User: How does this minibinder sit on its target, a rubrerythrin diiron-binding domain-containing protein from Fretibacterium?

Target: MTGMGEPFRVSDLLDTLIRLEERGSAFYEDLAARTKSERARALFEELSREEREHEALYSALKKEFGDGAPPDSDRIRHLDTLIRQSFAFEEFRPILKDSDKAWEQAIDFAIQLEKNTAAYVREIRSILRTEAPEVFEAILAEEERHLRMLADYKNEAGF

Starting binder: MSKENKKLAKQLKKIKSELFDYNDKAIELYLKLVQIDFDYYDNGGDYKEYKKLIKPVFEKSEKQFEKSKKAMDDIIDLFKKLD

The predicted pose of the binder on its target:
């Protein structure tokens, strides 16, 4: 158990979702700031806004259903590392000078992010056994729509 | 595209696929940790058994994260070489 901490609690699961949405919103905001395409800017701004709305919803759920336990730092560190790899935009910043290859990678990372977020939401919904599943169902539907939007953009850009 | 750039692009595609595979595995292991944690609560909190189950999964997850980091660094380096 050395370095592994305590078992996850409801607050830890909701913190996972909050961190994913925070990172996703920032990732899309940065992409919006760097693209020269009006269409891509509108896409990324919409995705960033919706991620912030999801973050607010999860924060409210944490207040209502959280158990107040401090997070396990080692497990949160692993999650932070995974999230950072999925949103390694800072490492792409010097390269994202309108190279199609760099933008293709950014879109592929965005698609992977949305897939990962959906996987977390599905599992956490199952674990929490919530009596208010409509929130999770609505968010899952929006994550699926995000995947379609990104896939459509990738096809239109010729990636 | 030059012959050199075509080779680099093929390398990039391979490493990107590996990165996503590492990330998928890391997420799978993370979700397994979550499941083991909730089984611990459901099964009466046998901490000794829990410790035996969780440690190897956690260590494997950490290794996947390090592989992901290396693959990402390699992708960045390849991008710097492409025209």

Reply: It lays two helices against the target. On the first, F20 meets target F109, while V34 and F38 cover target L13 and I127. On the second, F58 rests on target M4, and M72, I76 and F79 gather around target F92. All structures and binding changes here are computed predictions, unconfirmed by measurement.

User: What happens with binder mutations V34M, Y50L and F58K?

Reply: The variant ranks far lower than the starting design, our incumbent. The original residues touch target F8, P7 and M4 respectively. No reliable pose emerges, and the mutations' effects cannot be separated.

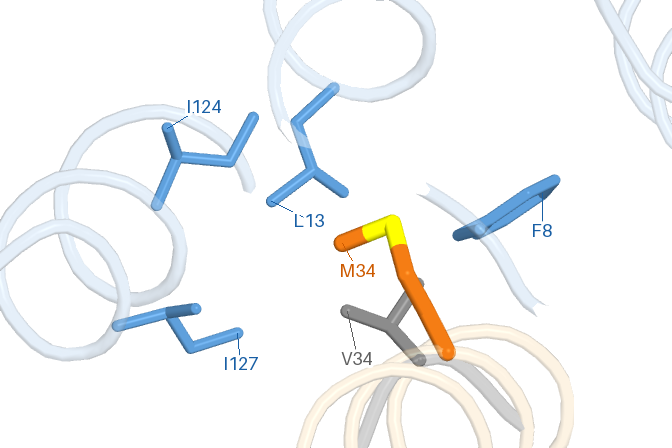
V34M overlaid on the earlier pose near target F8, L13 and I127, with the old side chain gray, the new orange and target residues blue. In every panel, a dashed line is a polar contact in that particular model; the text counts only contacts that most of the models share.

User: And F38Q, E62D and S68D?

Reply: Together they are predicted to be strongly deleterious. The pose is uncertain, but glutamine plausibly suits greasy target L13 and I127 poorly. The other mutations, on helix 2 beside target H78 and Q85, may contribute.

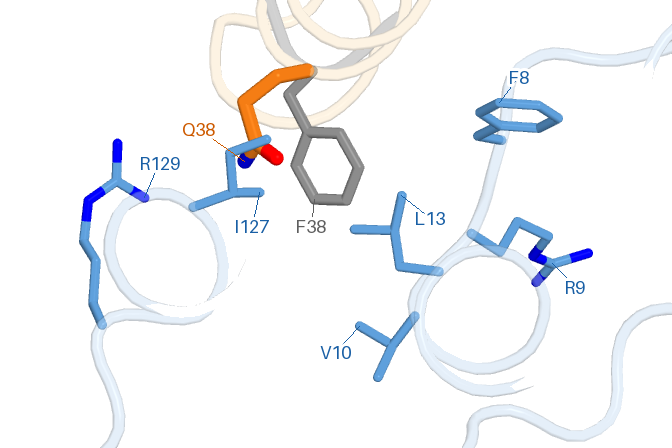
F38Q overlaid on the earlier pose near target V10, L13 and I127.

User: What about K16H, L31F and I76Y?

Reply: This ranks much lower, with no dependable placement. Histidine would probably weaken K16's salt bridge to target D108, and the larger rings might crowd target Y120 and F92.

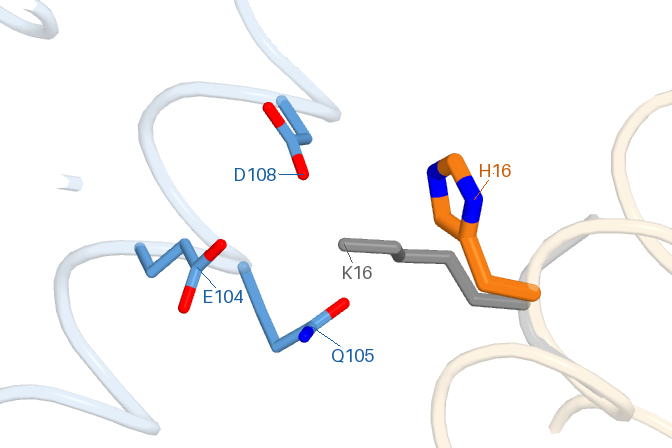
K16H overlaid on the earlier pose near target Q105 and D108.

User: How do L19R, Y40R and I54L fare?

Reply: Far below the incumbent. Arginines replace side chains resting on target F109 and P7, nonpolar surfaces that offer a charge little. Without a credible pose, that explanation is tentative.

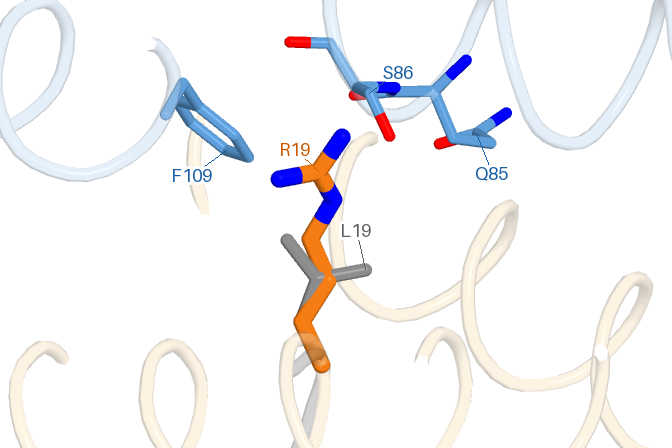
L19R overlaid on the earlier pose near target Q85, S86 and F109.

User: And F58N alone?

Reply: It ranks lower. The phenylalanine lies against target M4 and H78, which a small amide probably covers less well, though the new arrangement is unresolved.

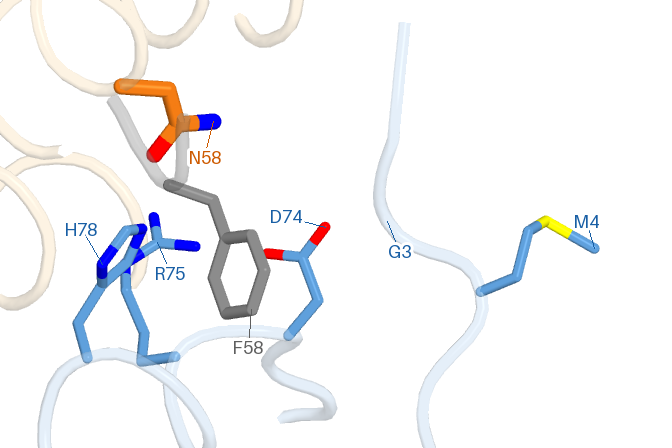
F58N near target M4, R75 and H78.

User: What do Y30Q, Q35R and D37Q do?

Reply: They rank far higher and become the incumbent. On helix 1, R35 gains a salt bridge to target E123 and a hydrogen bond to target S126, where glutamine had no stable partner. Q30 keeps target L79 but gives up target F8, Y120 and T16. Q37 retains its backbone hydrogen bond to target F8 while losing the salt bridge to target R75. The new charge pair may help, but no mutation is isolated.

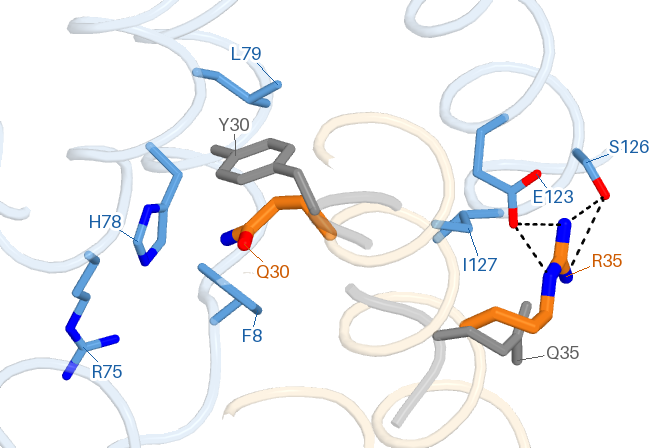
Y30Q and Q35R with target F8, L79, E123 and S126.

User: On that background, what about F58D?

Reply: It is predicted to be deleterious. Aspartate loses target M4 and only grazes target H78, while binder F65 leaves target T81. As with asparagine, a short polar group seems a poor substitute for the ring.

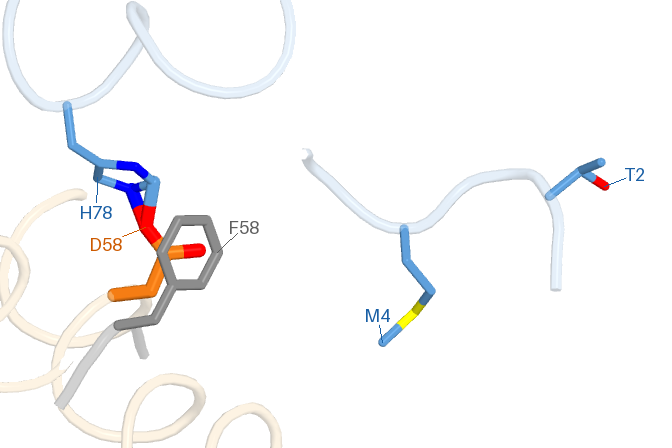
F58D near target T2, M4 and H78.

User: And L33F, F38L and K80R?

Reply: The variant ranks much lower and cannot be placed reliably. L33 has no steady partner, F38 covers target L13 and I127, and K80 touches target I95. Shrinking F38 is one possible cause.

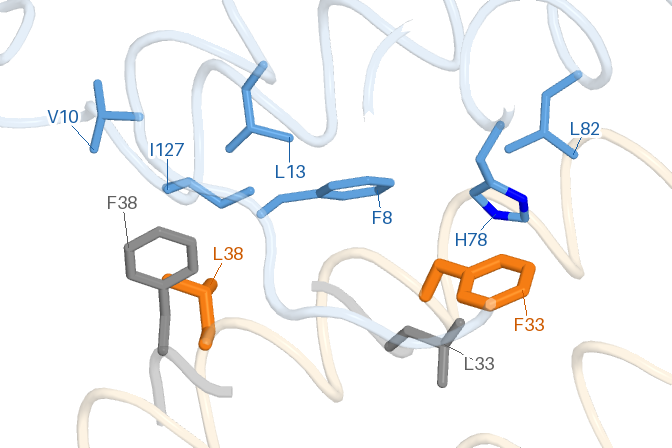
F38L and L33F near target F8, L13 and I127.

User: How about K16P, F65T and F79G?

Reply: A large drop in rank follows, with no trustworthy pose. The mutations remove the charge facing target D108 and the rings against target T81 and F92. Proline and glycine may also destabilize the helices.

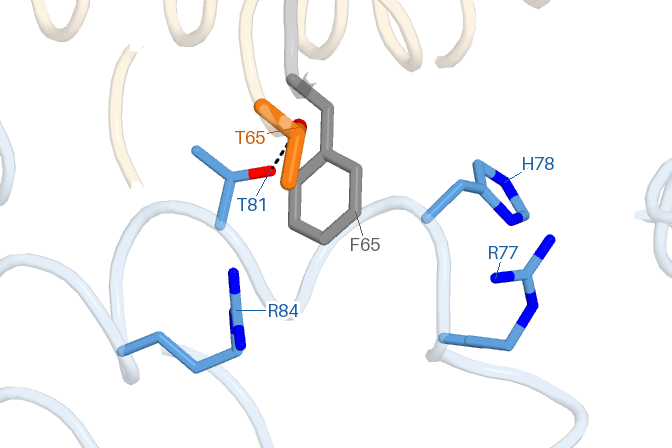
F65T near target H78, T81 and R84.

User: What does S61L do?

Reply: It ranks lower. Serine on helix 2 brushes target H78, and leucine finds no lasting partner, although binder F58 picks up target M1. These contacts leave the decline unexplained.

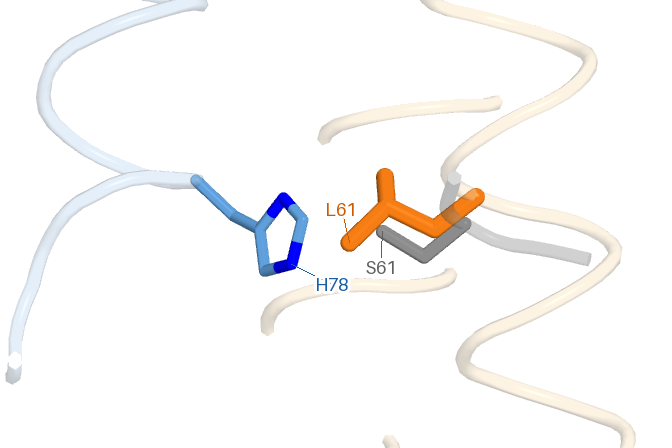
S61L beside target H78.

User: And V34L?

Reply: This is predicted to be strongly beneficial and joins the incumbent. Leucine keeps valine's contacts with target F8 and L13 and trades target I127 for L82, Y120 and I124. The longer side chain apparently fills this hydrophobic pocket better. Binder N23, A26 and I27 also settle against target Q85, though some contacts go, including Q37's hydrogen bond to target F8.

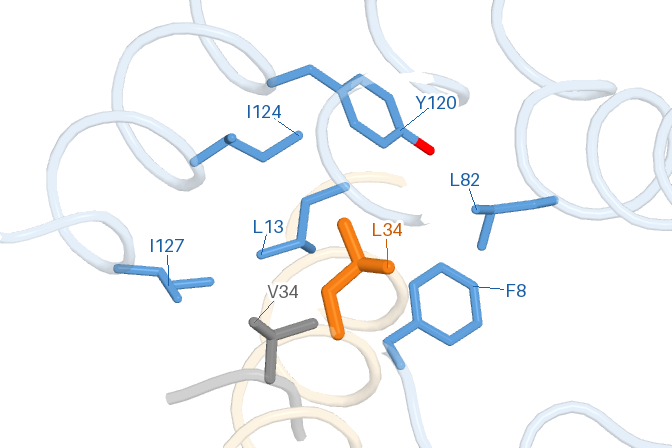
V34L among target F8, L13, L82, Y120 and I124.

User: What about Y40T?

Reply: It ranks far lower. Tyrosine rests on P7 in a target loop, which threonine no longer holds. Binder L34 also loses target L82, suggesting that the ring helps seat helix 1.

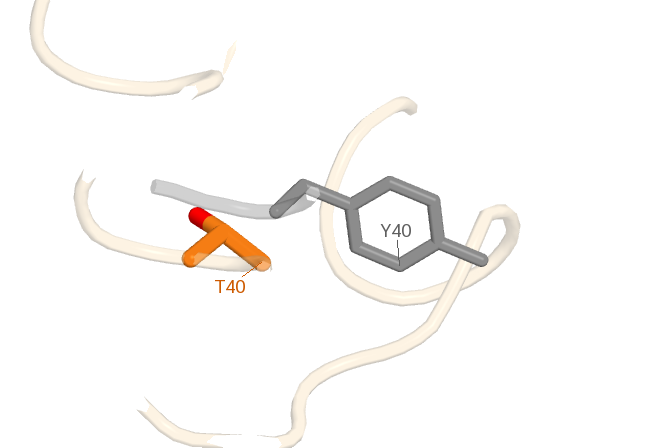
Y40T with the old binder overlaid on the new pose and no target residue close enough to draw.

User: And L12F, Y50W and D83T?

Reply: The combination is predicted to be highly deleterious. F12 improves on leucine's faint touch with target Q105, but W50 swaps a backbone hydrogen bond to target G5 for contact with target P7. T83 forfeits the salt bridge to target K97, and helix 1 leaves target Q85. The lost polar links may outweigh the added packing.

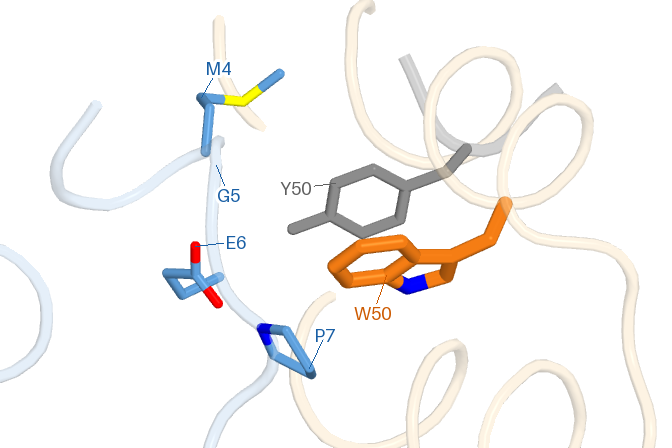
Y50W near target G5, E6 and P7.

User: What does D83S do alone?

Reply: It too ranks far lower. At the binder's tail, serine cannot replace the salt bridge to target K97, and distant contacts, including L34 with target L82, disappear. Together with the threonine variant, this suggests the negative charge anchors that end.

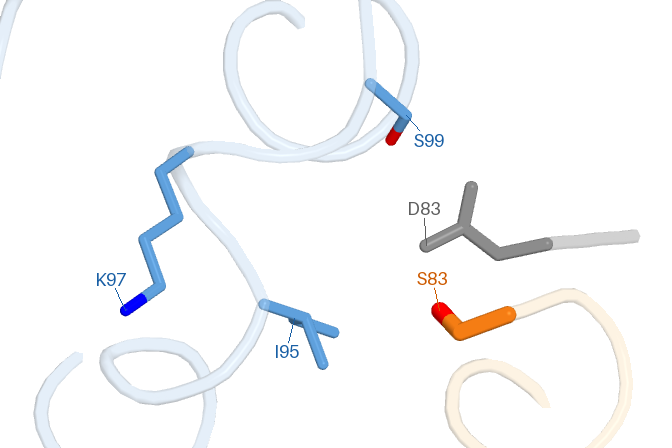
D83S near target I95, K97 and S99.

User: How do R35Q, F58A and M72Y compare?

Reply: They rank well below the incumbent, with the pose in doubt. They remove the charge paired with target E123 and the ring on target M4, and put a rigid ring where flexible methionine meets target A88 and F109. Any could matter.

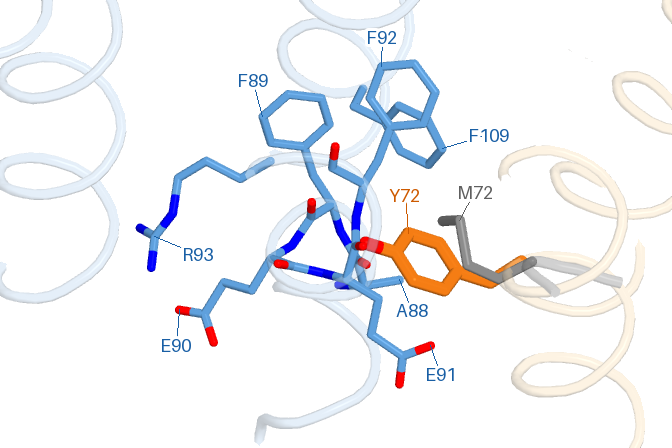
M72Y overlaid on the earlier pose near target A88, F92 and F109.

User: And F20S, Q30H and S68R?

Reply: This variant ranks much lower. S20 loses phenylalanine's packing on target D108 and F109 and only skims target Q112. Position 30 shifts from target L82 to T81, and R68 hydrogen-bonds to target Q85's backbone while helix 1 loses that residue. The missing ring is a plausible, unisolated cause.

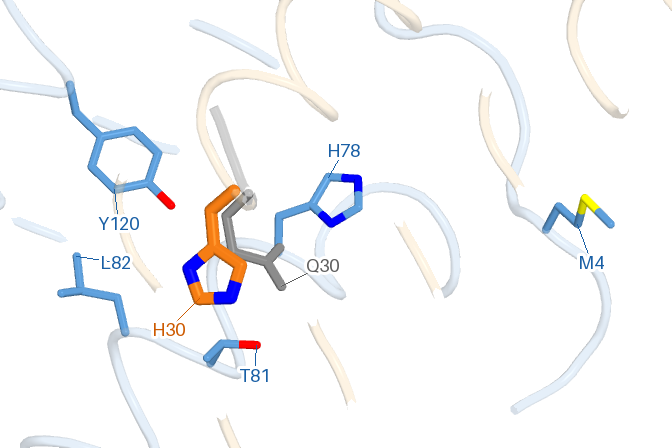
Q30H near target H78, T81 and L82.

User: What about I76L?

Reply: It is predicted to be neutral, so the incumbent stays. Leucine meets target E91, F92 and I95 just as isoleucine does, while binder M72 trades target A88 for F92. Either branched shape seems to fit.

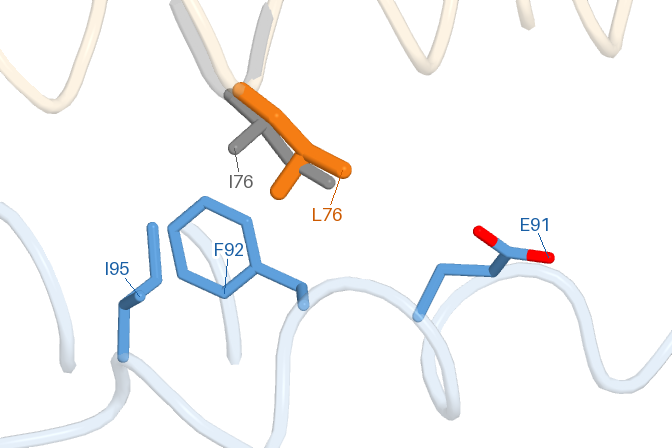
I76L against target E91, F92 and I95.

User: Which design comes out best, and what does this target want?

Reply: The one carrying Y30Q, V34L, Q35R and D37Q, which ranks far above the start and has a confidently predicted interface.

Final binder: MSKENKKLAKQLKKIKSELFDYNDKAIELQLKLLRIQFDYYDNGGDYKEYKKLIKPVFEKSEKQFEKSKKAMDDIIDLFKKLD

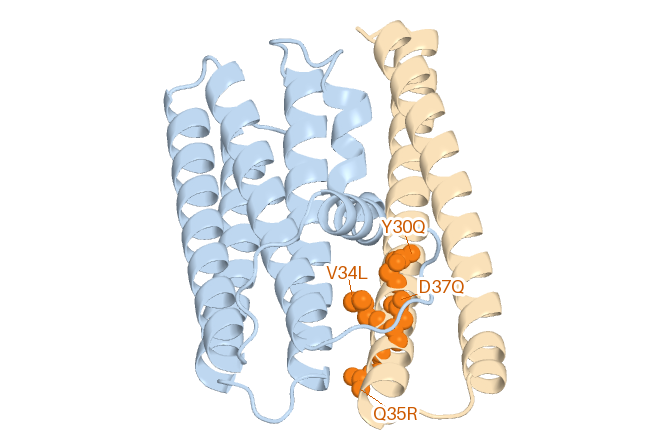
The final complex, with the target pale blue, the binder pale orange and changed side chains as orange spheres.

The predictions favor hydrophobic packing bordered by complementary charges. Single mutations give the clearest guidance: leucine over valine at binder 34, in the pocket of target F8, L13 and Y120; tyrosine at 40 against target P7; phenylalanine at 58 against target M4; and aspartate at 83 opposite target K97. Position 76 accepts isoleucine or leucine.

Evidence from combined mutations is weaker, but supports R35 opposite target E123, with glutamines at 30 and 37, and K16 opposite target D108. It also favors keeping F20, F38 and F79 on target F109, L13 and F92 respectively.

The predictions argue against short polar replacements for interface rings, losing the charge at 83, and leucine at 61, where extra bulk finds no partner.